Student: Which surface of the target does this minibinder cover? The target is a polymerase beta nucleotidyltransferase domain-containing protein from Gammaproteobacteria.

Target sequence: MTTADSVSSLPANLLGPVRDVLASCPAVRRAVLFGSRALGTHRPNSDIDLCLDAPSLAFADYLKLAATLDELVAPYSLDLVLMHHIENPDFLAHIQRVGVTVYP

Starting binder: MSIALRKRIRRALGRKLREYKFAAVFVADEYMQGHEPKSEEEAKEGLRALFREKYPEVPEEIMEKHIAKVAKVLLQ

The predicted pose of the binder on its target:
Amino acid sequence: MTTADSVSSLPANLLGPVRDVLASCPAVRRAVLFGSRALGTHRPNSDIDLCLDAPSLAFADYLKLAATLDELVAPYSLDLVLMHHIENPDFLAHIQRVGVTVYP
Amino acid sequence: MSIALRKRIRRALGRKLREYKFAAVFVADEYMQGHEPKSEEEAKEGLRALFREKYPEVPEEIMEKHIAKVAKVLLQ
Repeated sequence: MTTADSVSSLPANLLGPVRDVLASCPAVRRAVLFGSRALGTHRPNSDIDLCLDAPSLAFADYLKLAATLDELVAPYSLDLVLMHHIENPDFLAHIQRVGVTVYP
Repeated sequence: MSIALRKRIRRALGRKLREYKFAAVFVADEYMQGHEPKSEEEAKEGLRALFREKYPEVPEEIMEKHIAKVAKVLLQ
């Protein structure tokens, strides 16, 4: 559970900027970290895997947001997925069970 | 599509194809839910059709670069 402090799973210098960009997009209800960083098994250079809870976000706006965040987190590799686009139940269950909410 | 395969696709597209990287990943995910391509040519044709359907505004040259990279990964 992350509040005002840095999330240990995200690089410390990125949490604030990532949250600021997400806040600029009202359709994003929350952002959930998944993958190795959510599990605590990541390496320092591991990907940043985020799932957006944003059912009303237009797909064109999602693409713009993804490009912005991808540039922001460089040189880390970003995976940004929309929760309502996930059709694999194991993937969704993984996010729901082990995901770490990093926004709002 | 598995987390590992998504990662392989993203890495193949890299930073140089960034503008439509996530669109290409989305198209790949949808394509793979209904198909098991047997060749890169088959994969490219299916990916092209979906990419054009969802993102008709993307220049053909840019689309082709994305689908070529994705198809190569899907068949490995």

Tutor: The binder's first helix lies against acidic D47 and D79 and aromatic F91 of the target. Its second covers a largely hydrophobic patch around target F59, L63 and L80, bordered by D70 and H85. All structures and binding effects here come from computed models, not measurements.

Student: The first step is R6L/R18Y. Binder R6 forms a salt bridge with target D79 and touches F91, while binder R18 pairs with target D70. Should these mutations go into affinity maturation?

Tutor: No, they are predicted to undermine binding, so the start remains the incumbent, our best so far. The variant has no reliable placement, perhaps because two charge pairs disappear.

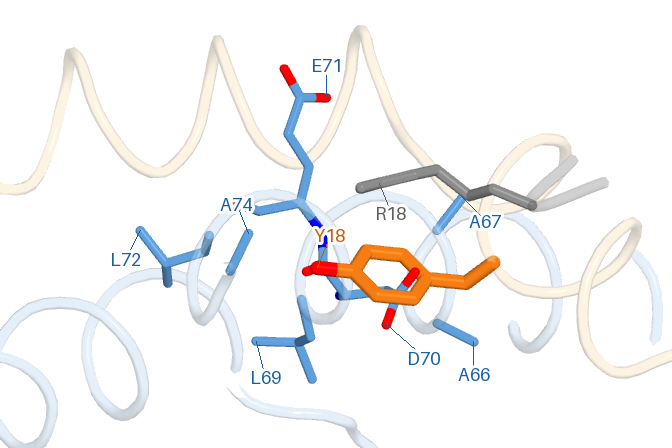
R18Y, overlaid on the earlier pose near target D70 and E71, with the old side chain gray, the new orange and target residues blue. Throughout, dashed lines are the polar contacts of just the one model drawn; the discussion ignores those that don't recur across predictions.

Student: Is M1W/R6Y favourable? It replaces binder R6 along with M1, which only grazes target N88 and F91.

Tutor: No, it is predicted to be unfavourable, and no convincing complex emerges. An aromatic ring presumably cannot replace the positive charge beside target D79.

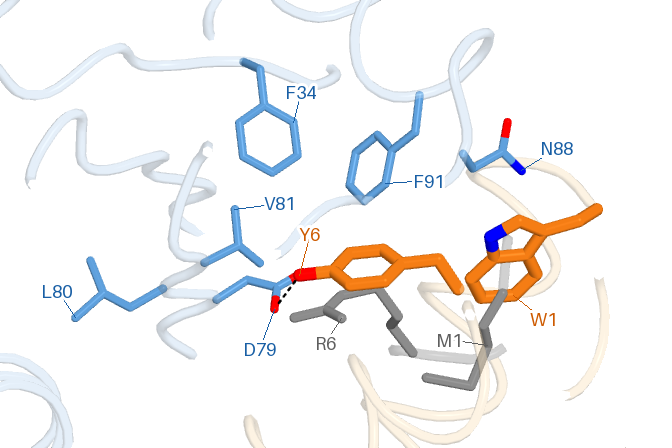
M1W/R6Y near target D79, N88 and F91.

Student: Binder M32 makes no lasting contact with the target. Is M32L neutral?

Tutor: Yes, predicted binding is about the same, and the incumbent stays. L32 makes no lasting contact either, which probably explains it.

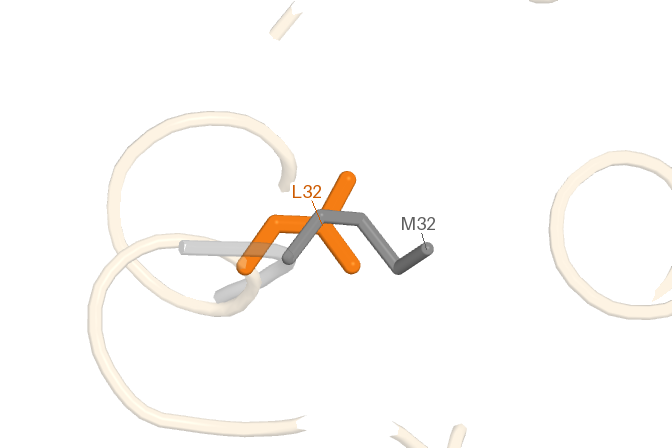
M32L, with no target residue close enough to draw.

Student: M1G/R6L removes the lightly touching first side chain and the partner of target D79. Does it enhance affinity?

Tutor: No, predicted affinity is diminished. No dependable pose remains, and losing binder R6 is again a suspect.

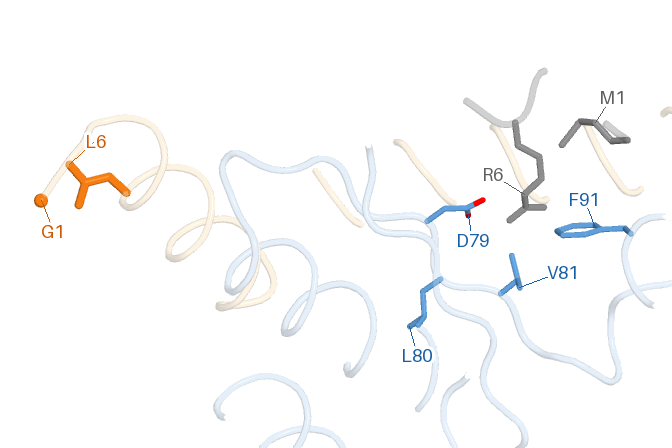
M1G/R6L, overlaid on the earlier pose near target D79 and F91.

Student: Should R6M/K7E go forward? Binder R6 and K7 form salt bridges with target D79 and D47, respectively.

Tutor: No, it is expected to weaken binding. Its placement is uncertain, but trading two positive charges for a negative one probably suits this acidic patch poorly.

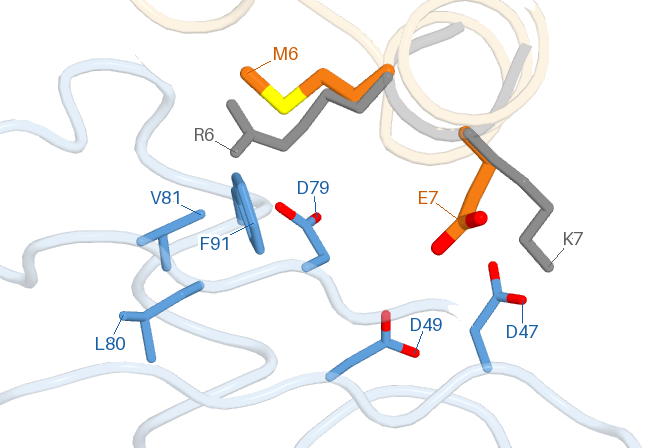
R6M/K7E, overlaid on the earlier pose near target D47, D49 and D79.

Student: Is R15K/A23S/F26M favourable? Binder R15 brushes target A74 and P75, A23 rests on target L63, and F26 meets target F59 and H85.

Tutor: No, the prediction is unfavourable, with no trustworthy pose. Losing a ring and adding a hydroxyl may weaken hydrophobic packing, though the mutations cannot be separated.

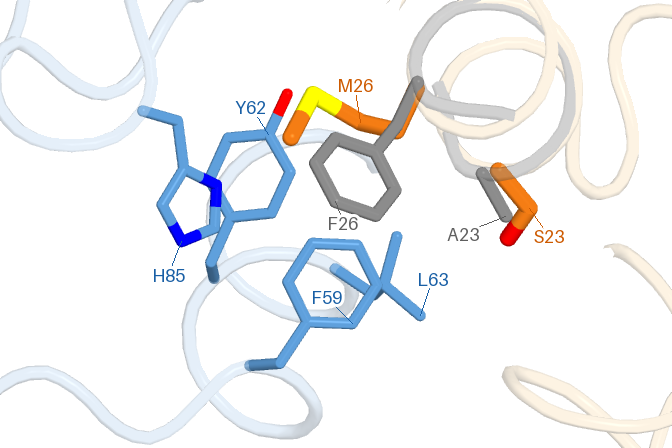
A23S and F26M near target F59, L63 and H85.

Student: Is I3M/K21R neutral? Binder I3 lies against target F91 and H94, and K21 pairs with target D70.

Tutor: No, it is predicted to be beneficial and becomes the incumbent. M3 keeps both neighbours and reaches target F34, while R21 preserves the salt bridge. The longer, flexible M3 may fit the aromatic cluster better, though either mutation could be responsible. Meanwhile, binder R10 and A23 let go of target L78 and L63, respectively.

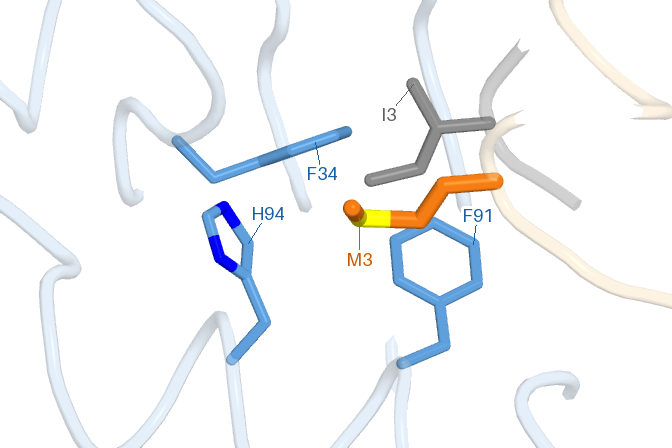
I3M among target F34, F91 and H94.

Student: Does M1Y/S2T enhance affinity over this incumbent? Both original residues skim target N88, and M1 also skims target F91.

Tutor: No, computed affinity falls, and the binder cannot be placed reliably. Such faint contacts do not explain why.

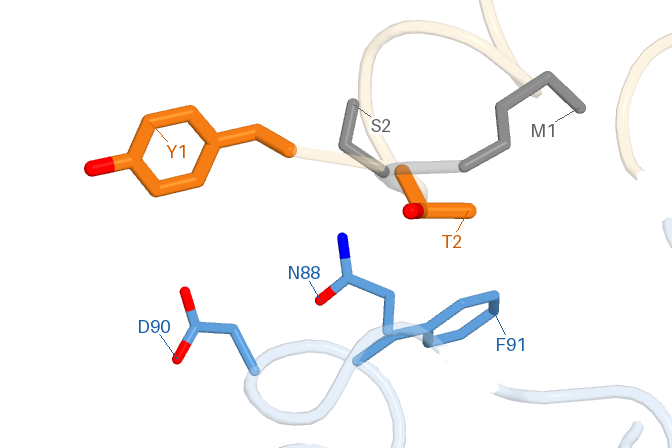
M1Y/S2T, overlaid on the earlier pose near target N88, D90 and F91.

Student: Should Q33N/Y55A go into maturation? Binder Q33 touches target E87, and Y55, in a loop, leans on target F59 and L63.

Tutor: Yes, it boosts predicted binding greatly and is carried forward. N33 still touches target E87, while A55 has no stable contact. Binder A23 regains target L63, and binder R10 trades its salt bridge with target D79 for hydrogen bonds to target S77 and the L78 backbone. Removing bulk may let the helices settle better, but neither mutation is tested alone.

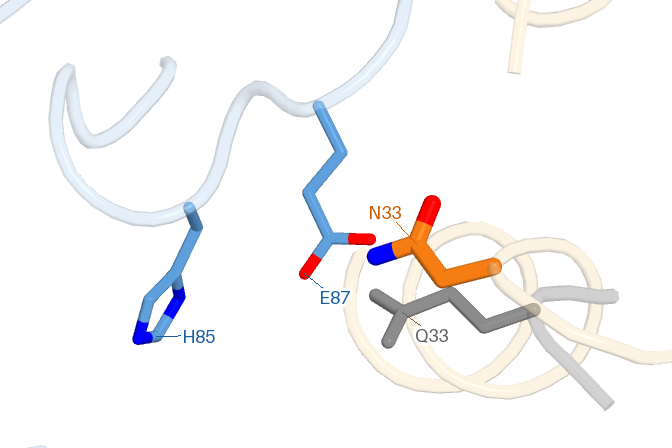
Q33N beside target H85 and E87.

Student: Is R15P/F26E/K54M favourable? Binder R15 now pairs with target D70 and hydrogen-bonds to the Y76 backbone. F26 touches target F59 and H85, and K54, on the third helix, also meets F59.

Tutor: No, it is predicted to be strongly unfavourable. P15 loses both interactions, E26 touches target F59 and hydrogen-bonds to Y62, and M54 keeps target F59. Binder M3 also loses target H94. Proline may cost the loop an anchor while restricting its shape.

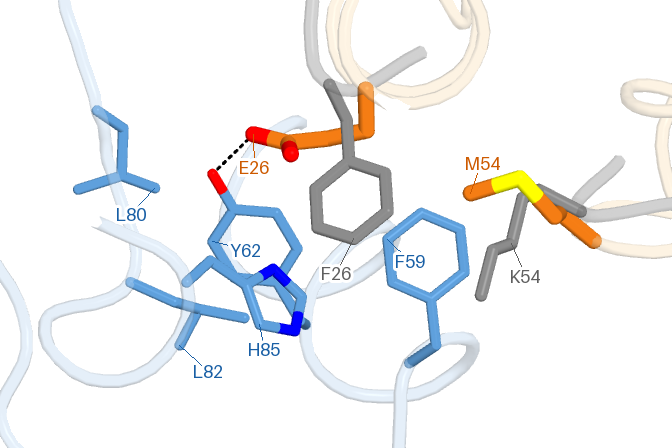
F26E and K54M near target F59, Y62 and H85.

Student: Is F26E/E30I/K54M neutral? Two of those mutations return, joined by one at binder E30, which has no persistent contact.

Tutor: No, modelled binding improves, making this the incumbent. E26 lies against target F59, Y62 and H85, hydrogen-bonding to the last. I30 adds packing against target H85, M54 and A55 touch target F59, and binder F22 gains target L80. The contrast with the previous step suggests that R15P hurts, E30I helps, or both.

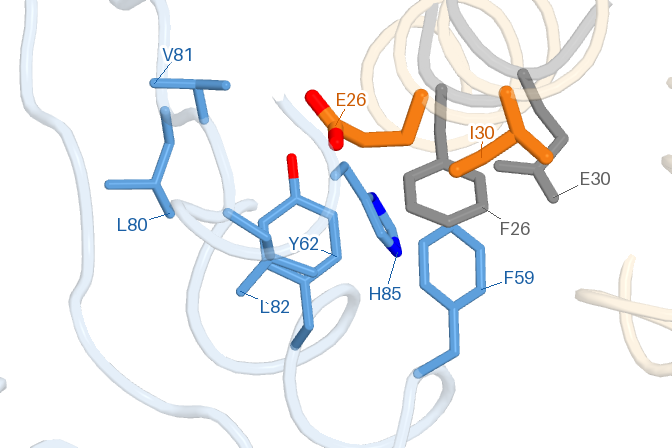
F26E and E30I near target F59, Y62 and H85.

Student: Does R18A enhance affinity? Binder R18 holds target D70 through a salt bridge, packing and a hydrogen bond to its backbone.

Tutor: Yes, predicted affinity is enhanced, and the mutation is kept. A18 sits against target A67, and binder E19 gains target K64. Since binder R21 already pairs with target D70, that second bridge may be dispensable, and a small, helix-favouring residue may fit more closely.

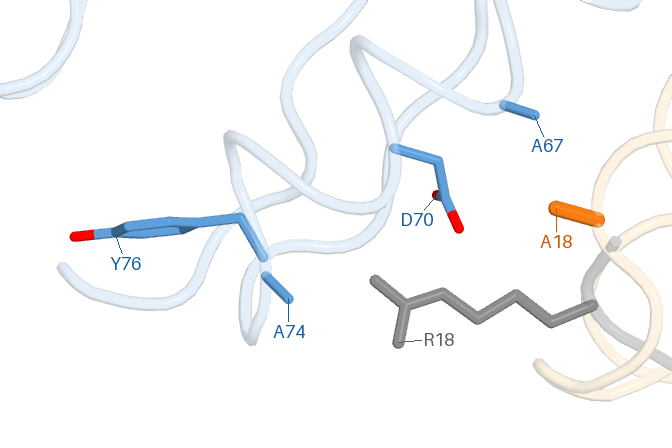
R18A near target A67 and D70.

Student: Should F22S/A23E/E26L go forward? Binder F22 nestles among target A66, D70, L78 and L80, A23 touches target F59 and L63, and E26 hydrogen-bonds to target H85.

Tutor: No, it is predicted to undermine binding severely. The binder shifts, and S22 only grazes target L63 and A66. E23 touches target L63, while L26 meets target F59, Y62 and L63 but loses H85. Removing the large ring and putting charge against a hydrophobic surface probably both cost something.

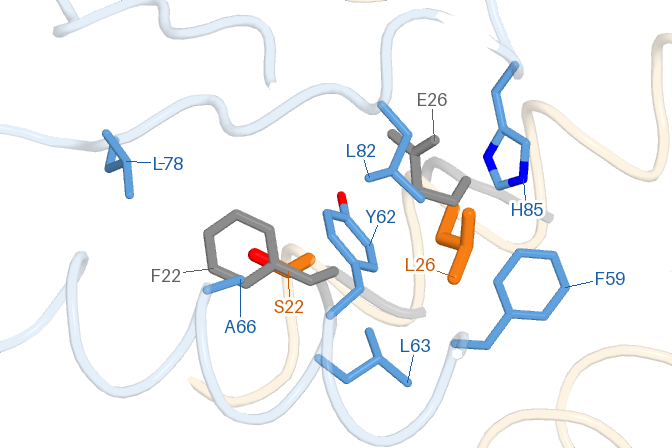
F22S and E26L near target F59, Y62, A66 and L78.

Student: Is F22V/E26M favourable? It replaces that same ring and hydrogen-bonding side chain with nonpolar residues.

Tutor: No, the computed effect is very unfavourable. V22 touches target Y62, L63 and A66 but misses L78 and L80. M26 keeps its predecessor's neighbours without the hydrogen bond, and binder I30 and N33 lose their hold on target H85. Hydrophobicity alone seems insufficient without reach or polar pairing.

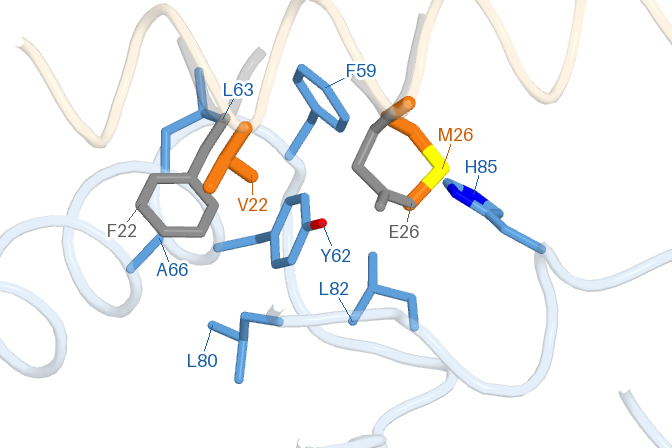
F22V/E26M near target Y62, A66, L80 and H85.

Student: Is S2Y/M54Y/A55R neutral? Binder S2 brushes target N88, while M54 and A55 rest on target F59.

Tutor: No, it is predicted to be highly detrimental. Y2 meets target N88 and F91, Y54 keeps target F59, and R55 touches target F59 and L63. However, binder M3 loses target H94, and R6 loses target V81 and F91. The added bulk may disturb more valuable packing.

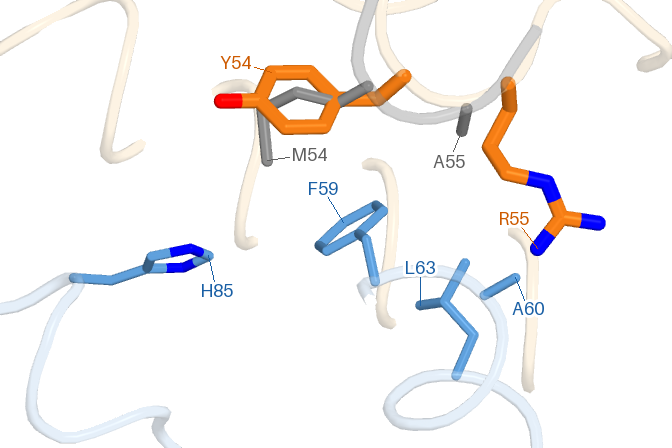
M54Y and A55R near target F59 and L63.

Student: Does R6V/N33H enhance affinity? Binder R6 pairs with target D79 and touches V81 and F91. N33 touches target E87 and hydrogen-bonds to the H85 backbone.

Tutor: No, predicted affinity is greatly diminished, with no credible pose. That fits the other R6 replacements, although N33H may contribute.

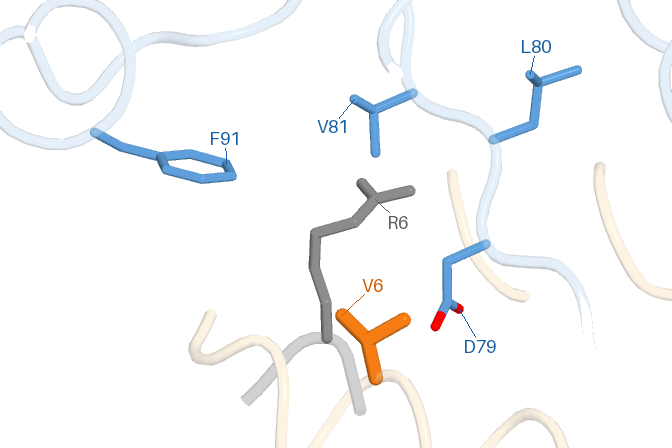
R6V near target D79, V81 and F91.

Student: Which design is best overall?

Tutor: The one carrying I3M/R18A/K21R/F26E/E30I/Q33N/K54M/Y55A. It is predicted to bind far better than the start, with a confidently modelled interface.

Final binder: MSMALRKRIRRALGRKLAEYRFAAVEVADIYMNGHEPKSEEEAKEGLRALFREMAPEVPEEIMEKHIAKVAKVLLQ

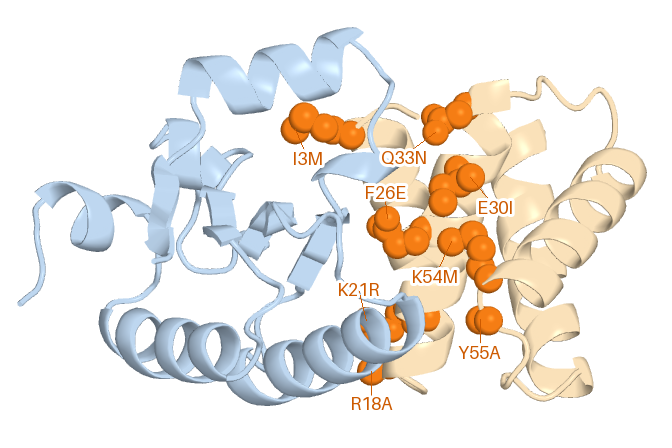
The final complex, with the target pale blue, the binder pale orange and side chains that differ from the start as orange spheres.

Student: What does this target want from a binder?

Tutor: The predictions favour positive charge on the first helix, with binder R6 facing target D79, and R10 and R11 facing target D47. Flexible, nonpolar M3 suits the target's aromatic cluster, while R15 in the loop holds the target's Y76 backbone.

On the second helix, they favour a large aromatic residue at binder position 22, small residues at 18 and 23, and a positive one at 21 for target D70. Binder E26, I30 and N33 surround target H85 with hydrogen bonds and packing, and farther along, M54 and small A55 cover target F59.

They argue against replacing binder R6, shrinking F22, putting proline at 15, or crowding the N-terminus and positions 54 and 55. Each of those warnings comes from combined mutations, so the blame on any one position remains an inference.